# Antibody replacements against a Yersinia DUF1493 family protein

Our target was a DUF1493 family protein from Yersinia: MVTDSDIEQRVIELFKKELPLVTTITFKKIPIKVDSVLQENFDFEDISDAADSYFKVFEVNYDNFDWRNYFPWKGKGFFSSKDPIQDKKPLTIRMFVESAKAGRWLYD

We began with this antibody Fv, numbered sequentially along each chain: VH: EVQLVESGGGLVQPGGSLRLSCATSGYTDGFYYIHWMRQAPGKGLEWVAGINVEFGTASHNQRFMDRFTISVDKSTSTAYMQMNSLRAEDTAVYYCARRPMLIFSSPPDDRGVWGQGTLVTVSS VL: DIQMTQSPSSLSASVGDRVTITCRASQDISKRLNWYQQKPGKAPKLLIYYADSLQSGVPSRFSGSGSGTDYTLTISSLQPEDFATYYCQQYRGGPWTFGQGTKVEIK

This is the structural model for those sequences.
């Protein structure tokens, strides 16, 4: 019998496997956390490829899933220290975890 | 049916410029990428650039030192590649190809769509 | 850049033979690998996507396998129409790269 804790771990491991490694300027790896905003560290191609695998592996109904709720994500300006104001929803691994538990995408 | 048609190839002198076009027709919802690949005579395939048609976000092979720039006009479903400072080694057939974002969930005929290619010849 | 090393570069085979082509990535590509078939004067045709998923309309004698850095295309029983050049292509990271190709020729 698969538990909710087992589902969470399996989803986290899928995203760790499917997303590329992210490093700092000093080449230190950035760990993937379940509540981190994916758009802050990964571009659309990376996230969409990982999500595609996720929907296949966990058989999650994605009828409600729309990329336009999450992208385009605004980046910082080249010389700006000010974070841009986002008009798109953050996307996190926890959202994928909860949707896998439910069997369908929960966020619209 | 999804179709891709490349155009804009031709003969150009070294240092010249060309703009390639990749027109998409058929059923599409804008959740896909257009990629440019090239193949020099008798050689293998090389990726040049790609663009997300819905969001207009592009990636480029830095091997070309910013000489090639991809863009998209979403209203006409057409991707473009501007090629500047052309060199003899840029002589190749240039293909555009479509890649859906959700490969497993996309209709079968939406995967693996390539145009027929357009020849660019750079010769002095 | 992720380098794709394809082997062999060419092979000769007879109709009915089992053919195996390998592709090795210089780093883990997490199954983001396509296989293409190309005949002279034609655009490449997608055979396999995501390392092991068969594209619609492609005969079941084609199969893909592998994970991590090592990937394989297998043709279980070579047919006359299978004489072509085959390419692997990774899409894990930019620039996306192809193997050098494997030419399959009639013996």
């Amino acid at each position: 019998m698969v538990t909710d804790s087992d589902i969470e771990q399996r989803v986290i491991e899928l995203f760790k496997k499917e997303l590329p490694l992210v490093t700092t300027i000093t080449f230190k790896k950035i760990p993937i956390k379940v509540d981190s905003v994916l758009q802050e560290n990964f571009d659309f191609e990376d996230i969409s490829d990982a999500a595609d695998s996720y929907f296949k592996v966990f058989e999650v109904n994605y009828d409600n899933f729309d990329w336009r709720n999450y992208f385009p994500w605004k980046g910082k300006g080249f010389f700006s220290s000010k974070d841009p104001i986002q008009d798109k929803k953050p996307l996190t691994i926890r959202m994928f975890v909860e949707s896998a538990k439910a069997g369908r995408w929960l966020y619209d | 049916e999804v179709q891709l048609v490349e155009s804009g190839g031709g003969l150009v002198q070294p240092g010249g410029s060309l703009r390639l076009s990749c027109a998409t027709s058929g059923y599409t919802d804008g959740f896909y990428y257009i990629h440019w690949m090239r193949q020099a005579p008798g050689k293998g395939l090389e990726w040049v650039a790609g663009i997300n048609v819905e969001f207009g976000t592009a990636s480029h092979n830095q091997r070309f030192m910013d000489r090639f720039t991809i863009s998209v006009d979403k209203s006409t479903s057409t991707a473009y590649m501007q090629m500047n400072s052309l060199r003899a080694e840029d002589t190749a057939v240039y293909y555009c190809a479509r890649r859906p974002m959700l490969i497993f969930s996309s209709p079968p005929d939406d995967r693996g769509v390539w145009g027929q290619g357009t020849l660019v010849t750079v010769s002095s | 850049d992720i380098q794709m090393t394809q082997s062999p570069s060419s092979l000769s085979a007879s109709v009915g033979d089992r053919v195996t082509i390998t592709c090795r990535a210089s780093q883990d590509i997490s199954k983001r690998l396509n296989w293409y078939q190309q005949k002279p004067g034609k655009a490449p045709k997608l055979l396999i996507y995501y390392a092991d998923s068969l594209q619609s309309g492609v005969p079941s004698r084609f199969s893909g396998s592998g994970s991590g850095t090592d990937y394989t295309l297998t043709i279980s029983s070579l047919q006359p129409e299978d004489f072509a050049t085959y390419y692997c292509q990774q899409y894990r990271g930019g620039p996306w790269t192809f193997g050098q190709g494997t030419k399959v020729e009639i013996k």

Every structure and binding effect here, however plausible, was computed rather than measured.

## Heavy-chain F104N and S105G

Let's start in CDR-H3. F104 lay against target D52 and K56, its backbone hydrogen-bonding to D52, while S105 touched target Y62. With both replaced, predicted binding was essentially unchanged, so we kept the parent sequence.

N104 hydrogen-bonded to the backbone of target F65 and W67, G105 made no lasting contact, and heavy-chain L102 picked up D52 and Y62. The loop seemed to have traded one set of contacts for another.

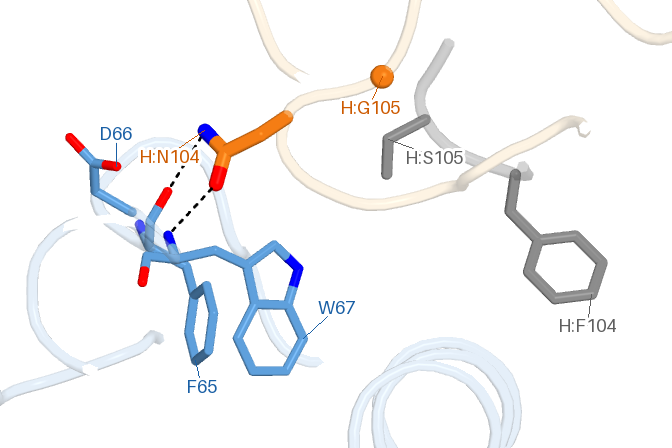
Heavy-chain F104N and S105G near target F65, D66 and W67, with the old binder overlaid on the new pose (old side chains gray, new orange, target blue). These views use one predicted model apiece and draw its polar contacts as dashes; the text counts only contacts that most of the models share.

## Heavy-chain F31Y and F55R

F31 in CDR-H1 rested on target W67 and R68, and F55 in CDR-H2 on target F44 and F71. This pair of replacements was predicted to weaken binding and was dropped.

The mutant could not be placed reliably. A hydroxyl and a charge may suit this largely aromatic surface poorly, especially with target R68 nearby, though we could not separate their effects.

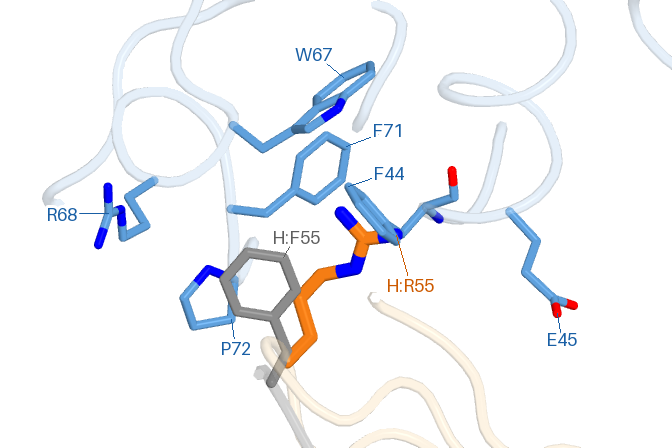
Heavy-chain F55R overlaid on the earlier pose, with target F44, W67, R68 and F71.

## Heavy-chain M101A

What about trimming a side chain? M101 in CDR-H3 reached target F44 and W67. Alanine made no appreciable difference in silico, and methionine stayed.

A101 still touched F44 but lost W67, suggesting that the extra reach contributed little.

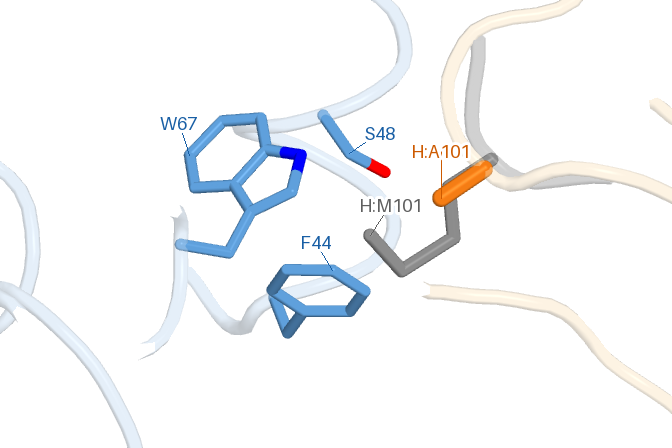
Heavy-chain M101A with target F44, S48 and W67.

## Heavy-chain I103T and light-chain S30K

The backbone of heavy-chain I103 hydrogen-bonded to target D52, while light-chain S30, in CDR-L1, only grazed target E18. The mutant underperformed in silico and was set aside.

Its pose was uncertain. Threonine may have been too polar for this spot, but the lysine could equally have been responsible.

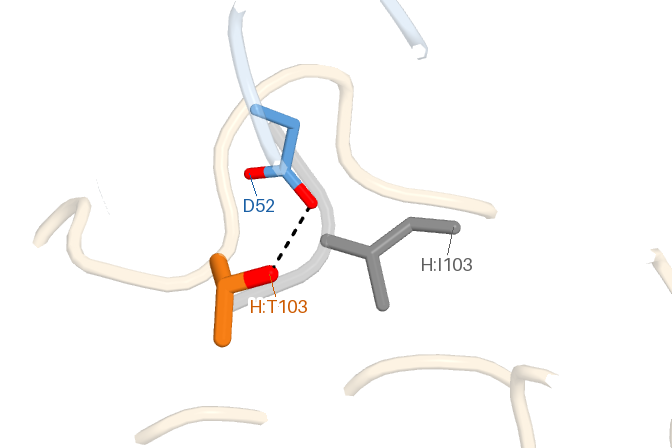
Heavy-chain I103T beside target D52.

## Heavy-chain Y33S and light-chain Y50Q

Next came two tyrosines. Heavy-chain Y33, in CDR-H1, brushed target F44, E45 and S48; light-chain Y50, in CDR-L2, hydrogen-bonded to target S53. Replacing both left predicted binding about level, and the parent sequence stood.

The new side chains hardly met the target. Several CDR-H3 contacts disappeared, while heavy-chain F31 gained target F44 and I103 gained target Y62, perhaps in compensation.

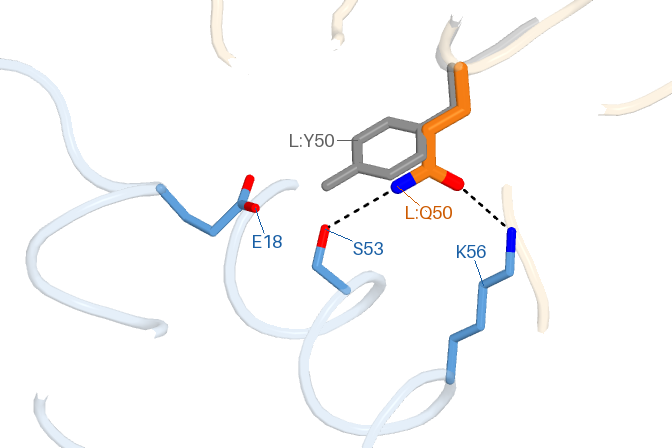
Light-chain Y50Q with target E18, S53 and K56.

## Heavy-chain F104L and S105V

We returned to F104, against target D52 and K56, and S105, against target Y62. Two aliphatic replacements were predicted to impair binding, and we kept neither.

No dependable pose emerged. Since asparagine and glycine had been tolerated here, loss of the aromatic ring was an unlikely explanation by itself. The branched valine may have constrained the loop.

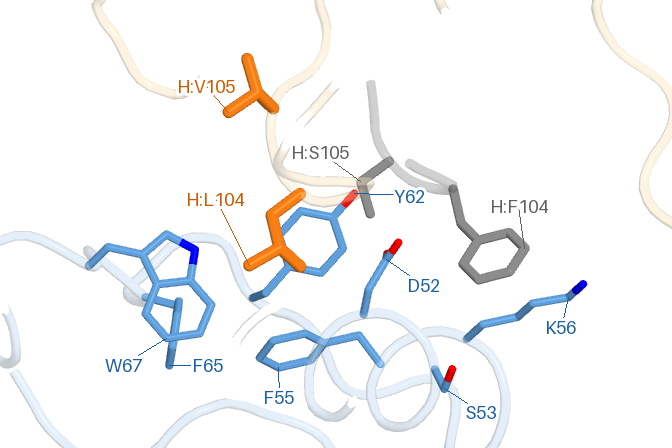
Heavy-chain F104L and S105V overlaid on the earlier pose, with target D52, K56 and Y62.

## Heavy-chain R99K and P108G

Neither of these CDR-H3 residues had a persistent contact with the target. The mutant performed much like the parent sequence in silico and was not adopted.

K99 formed salt bridges with target E45 and D49, and G108 stayed clear. Heavy-chain I103 gained packing while F104 and S105 lost theirs, which may have cancelled any benefit.

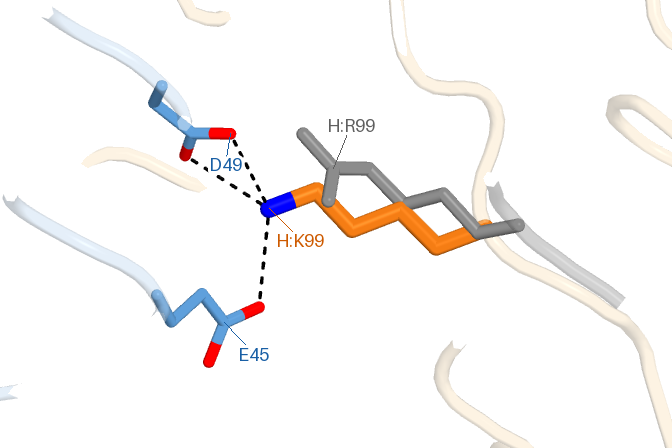
Heavy-chain R99K with target E45 and D49.

## Light-chain R92F

R92, in CDR-L3, skimmed target K17 and E18. Phenylalanine was predicted neither to boost nor to diminish binding, so arginine remained.

The ring settled on target P20, and heavy-chain F55 gained target R68. This light-chain position apparently accepted either chemistry.

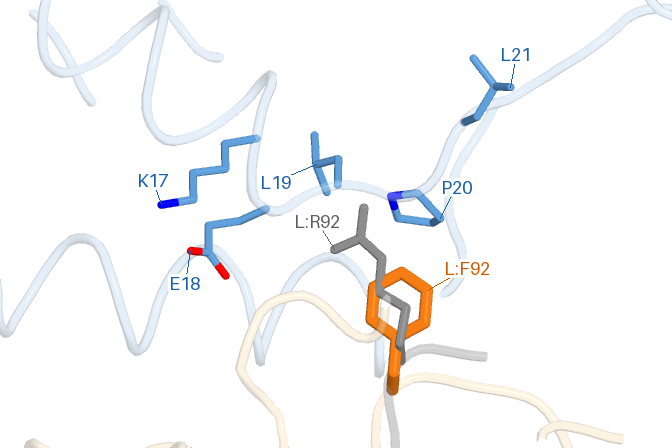
Light-chain R92F with target K17, E18 and P20.

## Heavy-chain R99N and S105L, light-chain R32N

Heavy-chain R99 had no regular partner, and S105 touched target Y62. Light-chain R32, in CDR-L1, formed a salt bridge with target E18. Together, the replacements were predicted to diminish binding, and we discarded them.

There was no trustworthy pose to inspect. Removing two positive charges opposite an acidic surface was a plausible cause, as was the added bulk at heavy-chain 105.

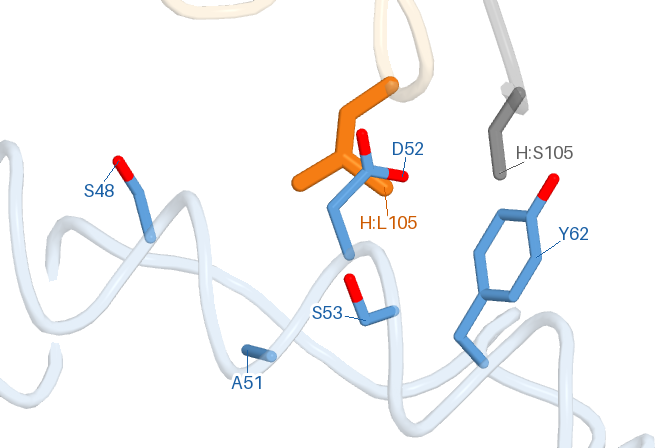
Heavy-chain S105L overlaid on the earlier pose, with target D52, S53 and Y62.

## Heavy-chain Y33F and T57L

Y33 had only glancing contact with target F44, E45 and S48, and T57 in CDR-H2 had nothing consistent. This mutant was predicted to strengthen binding greatly, and it became the parent sequence.

F33 now packed against F44 and E45, while L57 covered target F44, F71 and P72. Heavy-chain H35 gained a hydrogen bond to E45, and heavy-chain E54 a salt bridge to target R68, although F104 and S105 lost packing. Enclosing the hydrophobic patch around F44 probably helped, but the credit belonged to the pair.

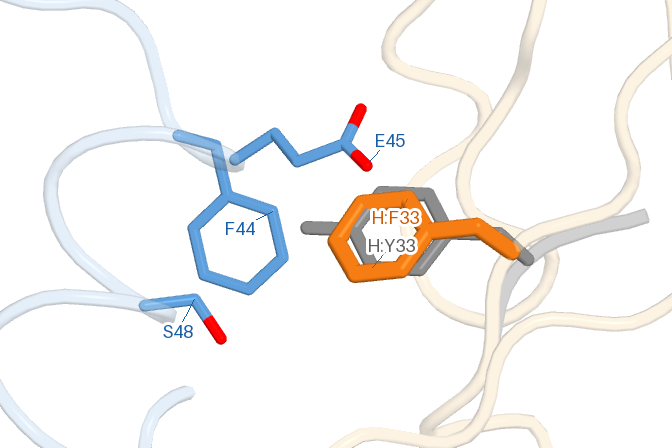
Heavy-chain Y33F with target F44, E45 and S48.

## Heavy-chain E54G

Now consider that salt bridge between E54, in CDR-H2, and target R68. Glycine was predicted to impair binding severely, so glutamate stayed.

The model no longer found a convincing pose. With only one replacement, the position was clearly responsible. The lost charge pair was the likely reason, though glycine may also have loosened the loop carrying heavy-chain F55 and L57.

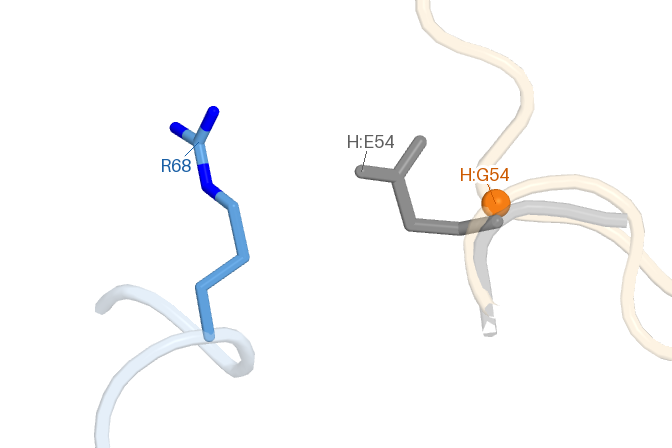
Heavy-chain E54G beside target R68.

## Heavy-chain I103F

By this point I103 nestled against target D52, F55 and Y62. The phenylalanine mutant underperformed in silico, and we retained isoleucine.

F103 made a backbone hydrogen bond to D52 but surrendered the packing, partly to heavy-chain L102. Farther away, heavy-chain H35 lost its bond to target E45, and L57 lost target F71. The ring may have fitted poorly enough to shift the interface.

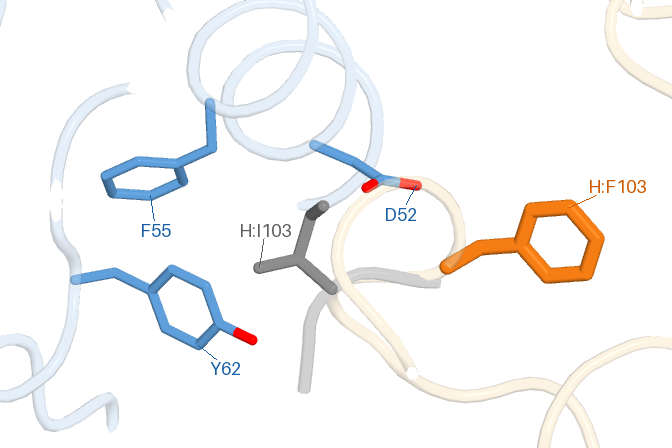
Heavy-chain I103F with target D52, F55 and Y62.

## Light-chain R32K

R32 both packed against target E18 and paired with its charge. Lysine was predicted to improve binding, and we carried it forward.

K32 preserved both interactions and added a hydrogen bond to the E18 backbone. Its compact amino group presumably fitted the available oxygens better than arginine's broad guanidinium.

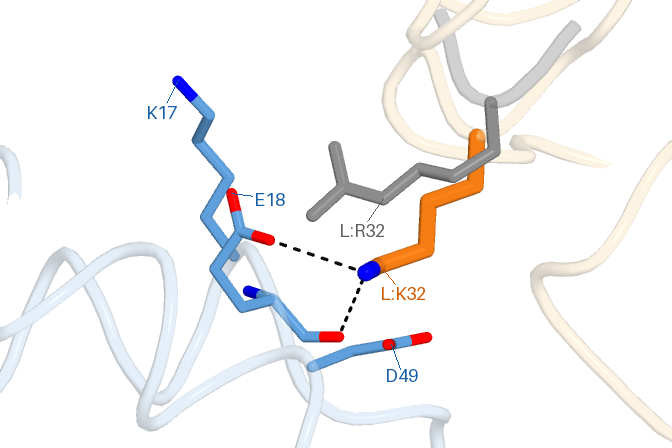
Light-chain R32K with target K17, E18 and D49.

## Heavy-chain N52S, L102F and P107R

N52 in CDR-H2 touched target F44. In CDR-H3, the L102 backbone hydrogen-bonded to target D52, and P107 had no stable contact. The triple mutant outperformed the parent sequence in silico and took its place.

S52 still touched F44, F102 merely brushed target D52, and R107 found no steady partner. Light-chain R92 gained a hydrogen bond to the target K16 backbone. These contacts did not readily explain the gain.

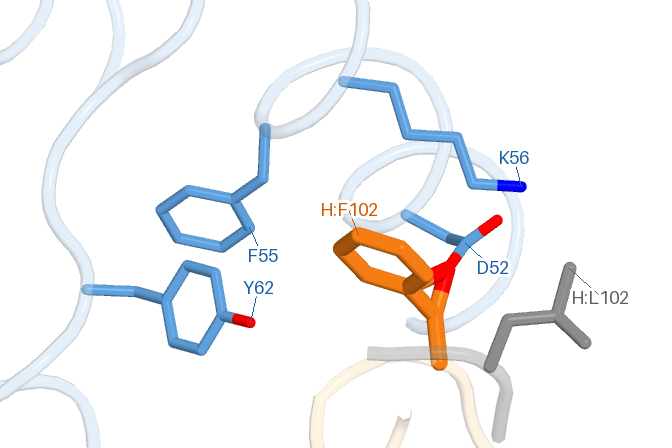
Heavy-chain L102F with target D52, F55, K56 and Y62.

## Heavy-chain R99K

In this parent sequence, R99 formed salt bridges with target E45 and D49. Lysine, now tried alone, left predicted binding about the same, and we kept arginine.

K99 held both bridges and added packing on E45. Either positive side chain seemed to serve this acidic pair.

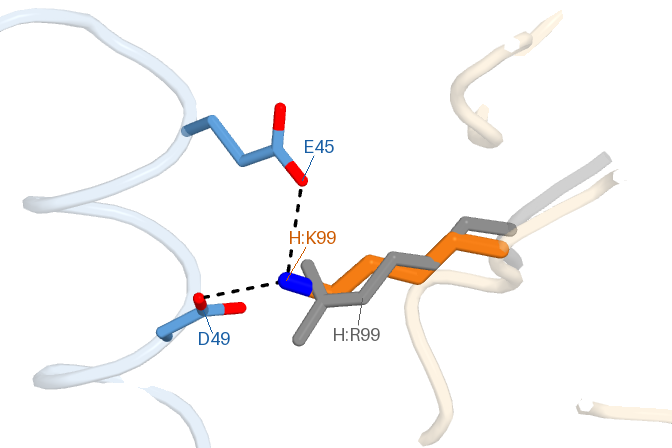
Heavy-chain R99K with target E45 and D49.

## Heavy-chain R99L and I103V

R99 bridged target E45 and D49, while I103 lay against target F55, Y62 and F65. These replacements were predicted to diminish binding sharply, and neither was kept.

The pose became unreliable. Leucine could not pair with the acids, and valine offered less surface to the aromatic rings; either or both might have mattered.

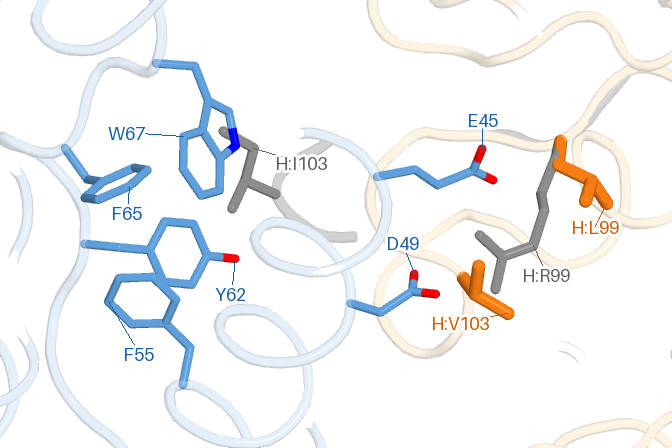
Heavy-chain I103V and R99L overlaid on the earlier pose, with target E45, D49, F55, Y62 and F65.

## Heavy-chain S52Y, light-chain S30H and Y50I

Heavy-chain S52 sat against target F44. Light-chain S30 touched target K17 and hydrogen-bonded to its backbone, while Y50 hydrogen-bonded to target E18. In silico, the mutant underperformed by a wide margin, so the parent sequence remained.

No clear placement was found. Larger residues may have crowded both serine sites, and isoleucine could not supply tyrosine's hydrogen bond.

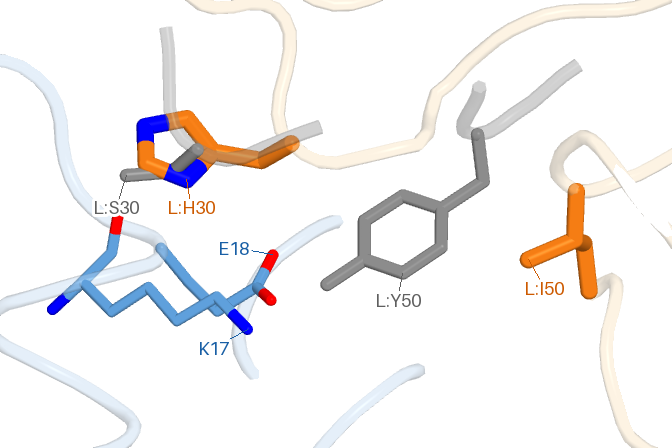
Light-chain S30H and Y50I with target K17 and E18.

## Heavy-chain L57V, R99G and F102M

L57 spanned target F44, F71 and P72, R99 paired with target E45 and D49, and F102 lightly touched target D52. Binding was predicted to weaken substantially, and we dropped the mutant.

Again the pose was unresolved. Losing the charge at heavy-chain 99 was a recurring suspect, but valine's shorter reach or the methionine could have contributed.

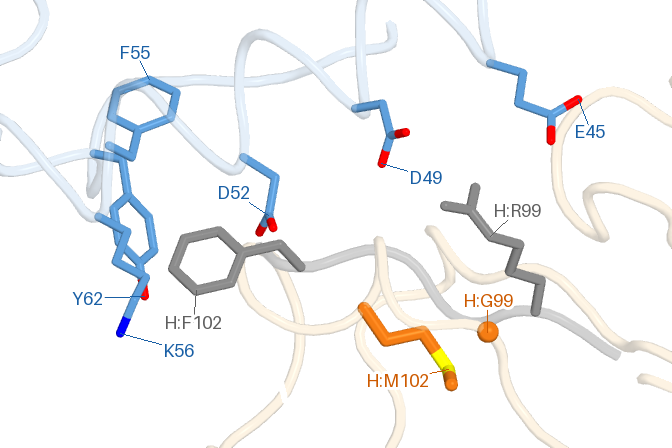
Heavy-chain F102M and R99G with target E45, D49, D52 and Y62.

## What this target wants from a binder

The best design combined heavy-chain Y33F, N52S, T57L, L102F and P107R with light-chain R32K: VH: EVQLVESGGGLVQPGGSLRLSCATSGYTDGFYFIHWMRQAPGKGLEWVAGISVEFGLASHNQRFMDRFTISVDKSTSTAYMQMNSLRAEDTAVYYCARRPMFIFSSRPDDRGVWGQGTLVTVSS VL: DIQMTQSPSSLSASVGDRVTITCRASQDISKKLNWYQQKPGKAPKLLIYYADSLQSGVPSRFSGSGSGTDYTLTISSLQPEDFATYYCQQYRGGPWTFGQGTKVEIK

It far outperformed the starting antibody in silico, with a confidently modelled interface.

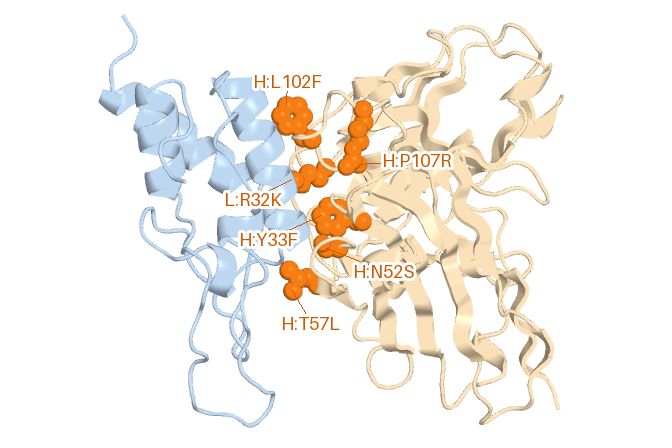
The final complex, with the target pale blue, the binder pale orange and side chains that differ from the start as orange spheres.

So what did the predictions favor? First came hydrophobic cover for target F44, W67, F71 and P72, supplied by heavy-chain F31, F33, F55 and L57, with help from S52 and a less demanding M101. Heavy-chain 103 faced a second aromatic patch, target F55, Y62 and F65, and isoleucine suited it better than phenylalanine.

Next came complementary charge. The predictions favored arginine or lysine at heavy-chain 99 for target E45 and D49, and lysine at light-chain 32 for target E18. They also favored glutamate over glycine at heavy-chain 54, although its bridge to target R68 was not among the final contacts. Hydrogen bonds completed the interface, from heavy-chain H35 to target E45 and from light-chain S30, Y50 and R92 to target K16 through L19.

The clearest things to avoid were glycine at heavy-chain 54 and phenylalanine at heavy-chain 103, each tested alone. More tentatively, because other replacements came with them, the predictions disfavored neutralizing heavy-chain 99, adding polarity at heavy-chain 31 and 55, and putting bulk at heavy-chain 52 or 105 or light-chain 30.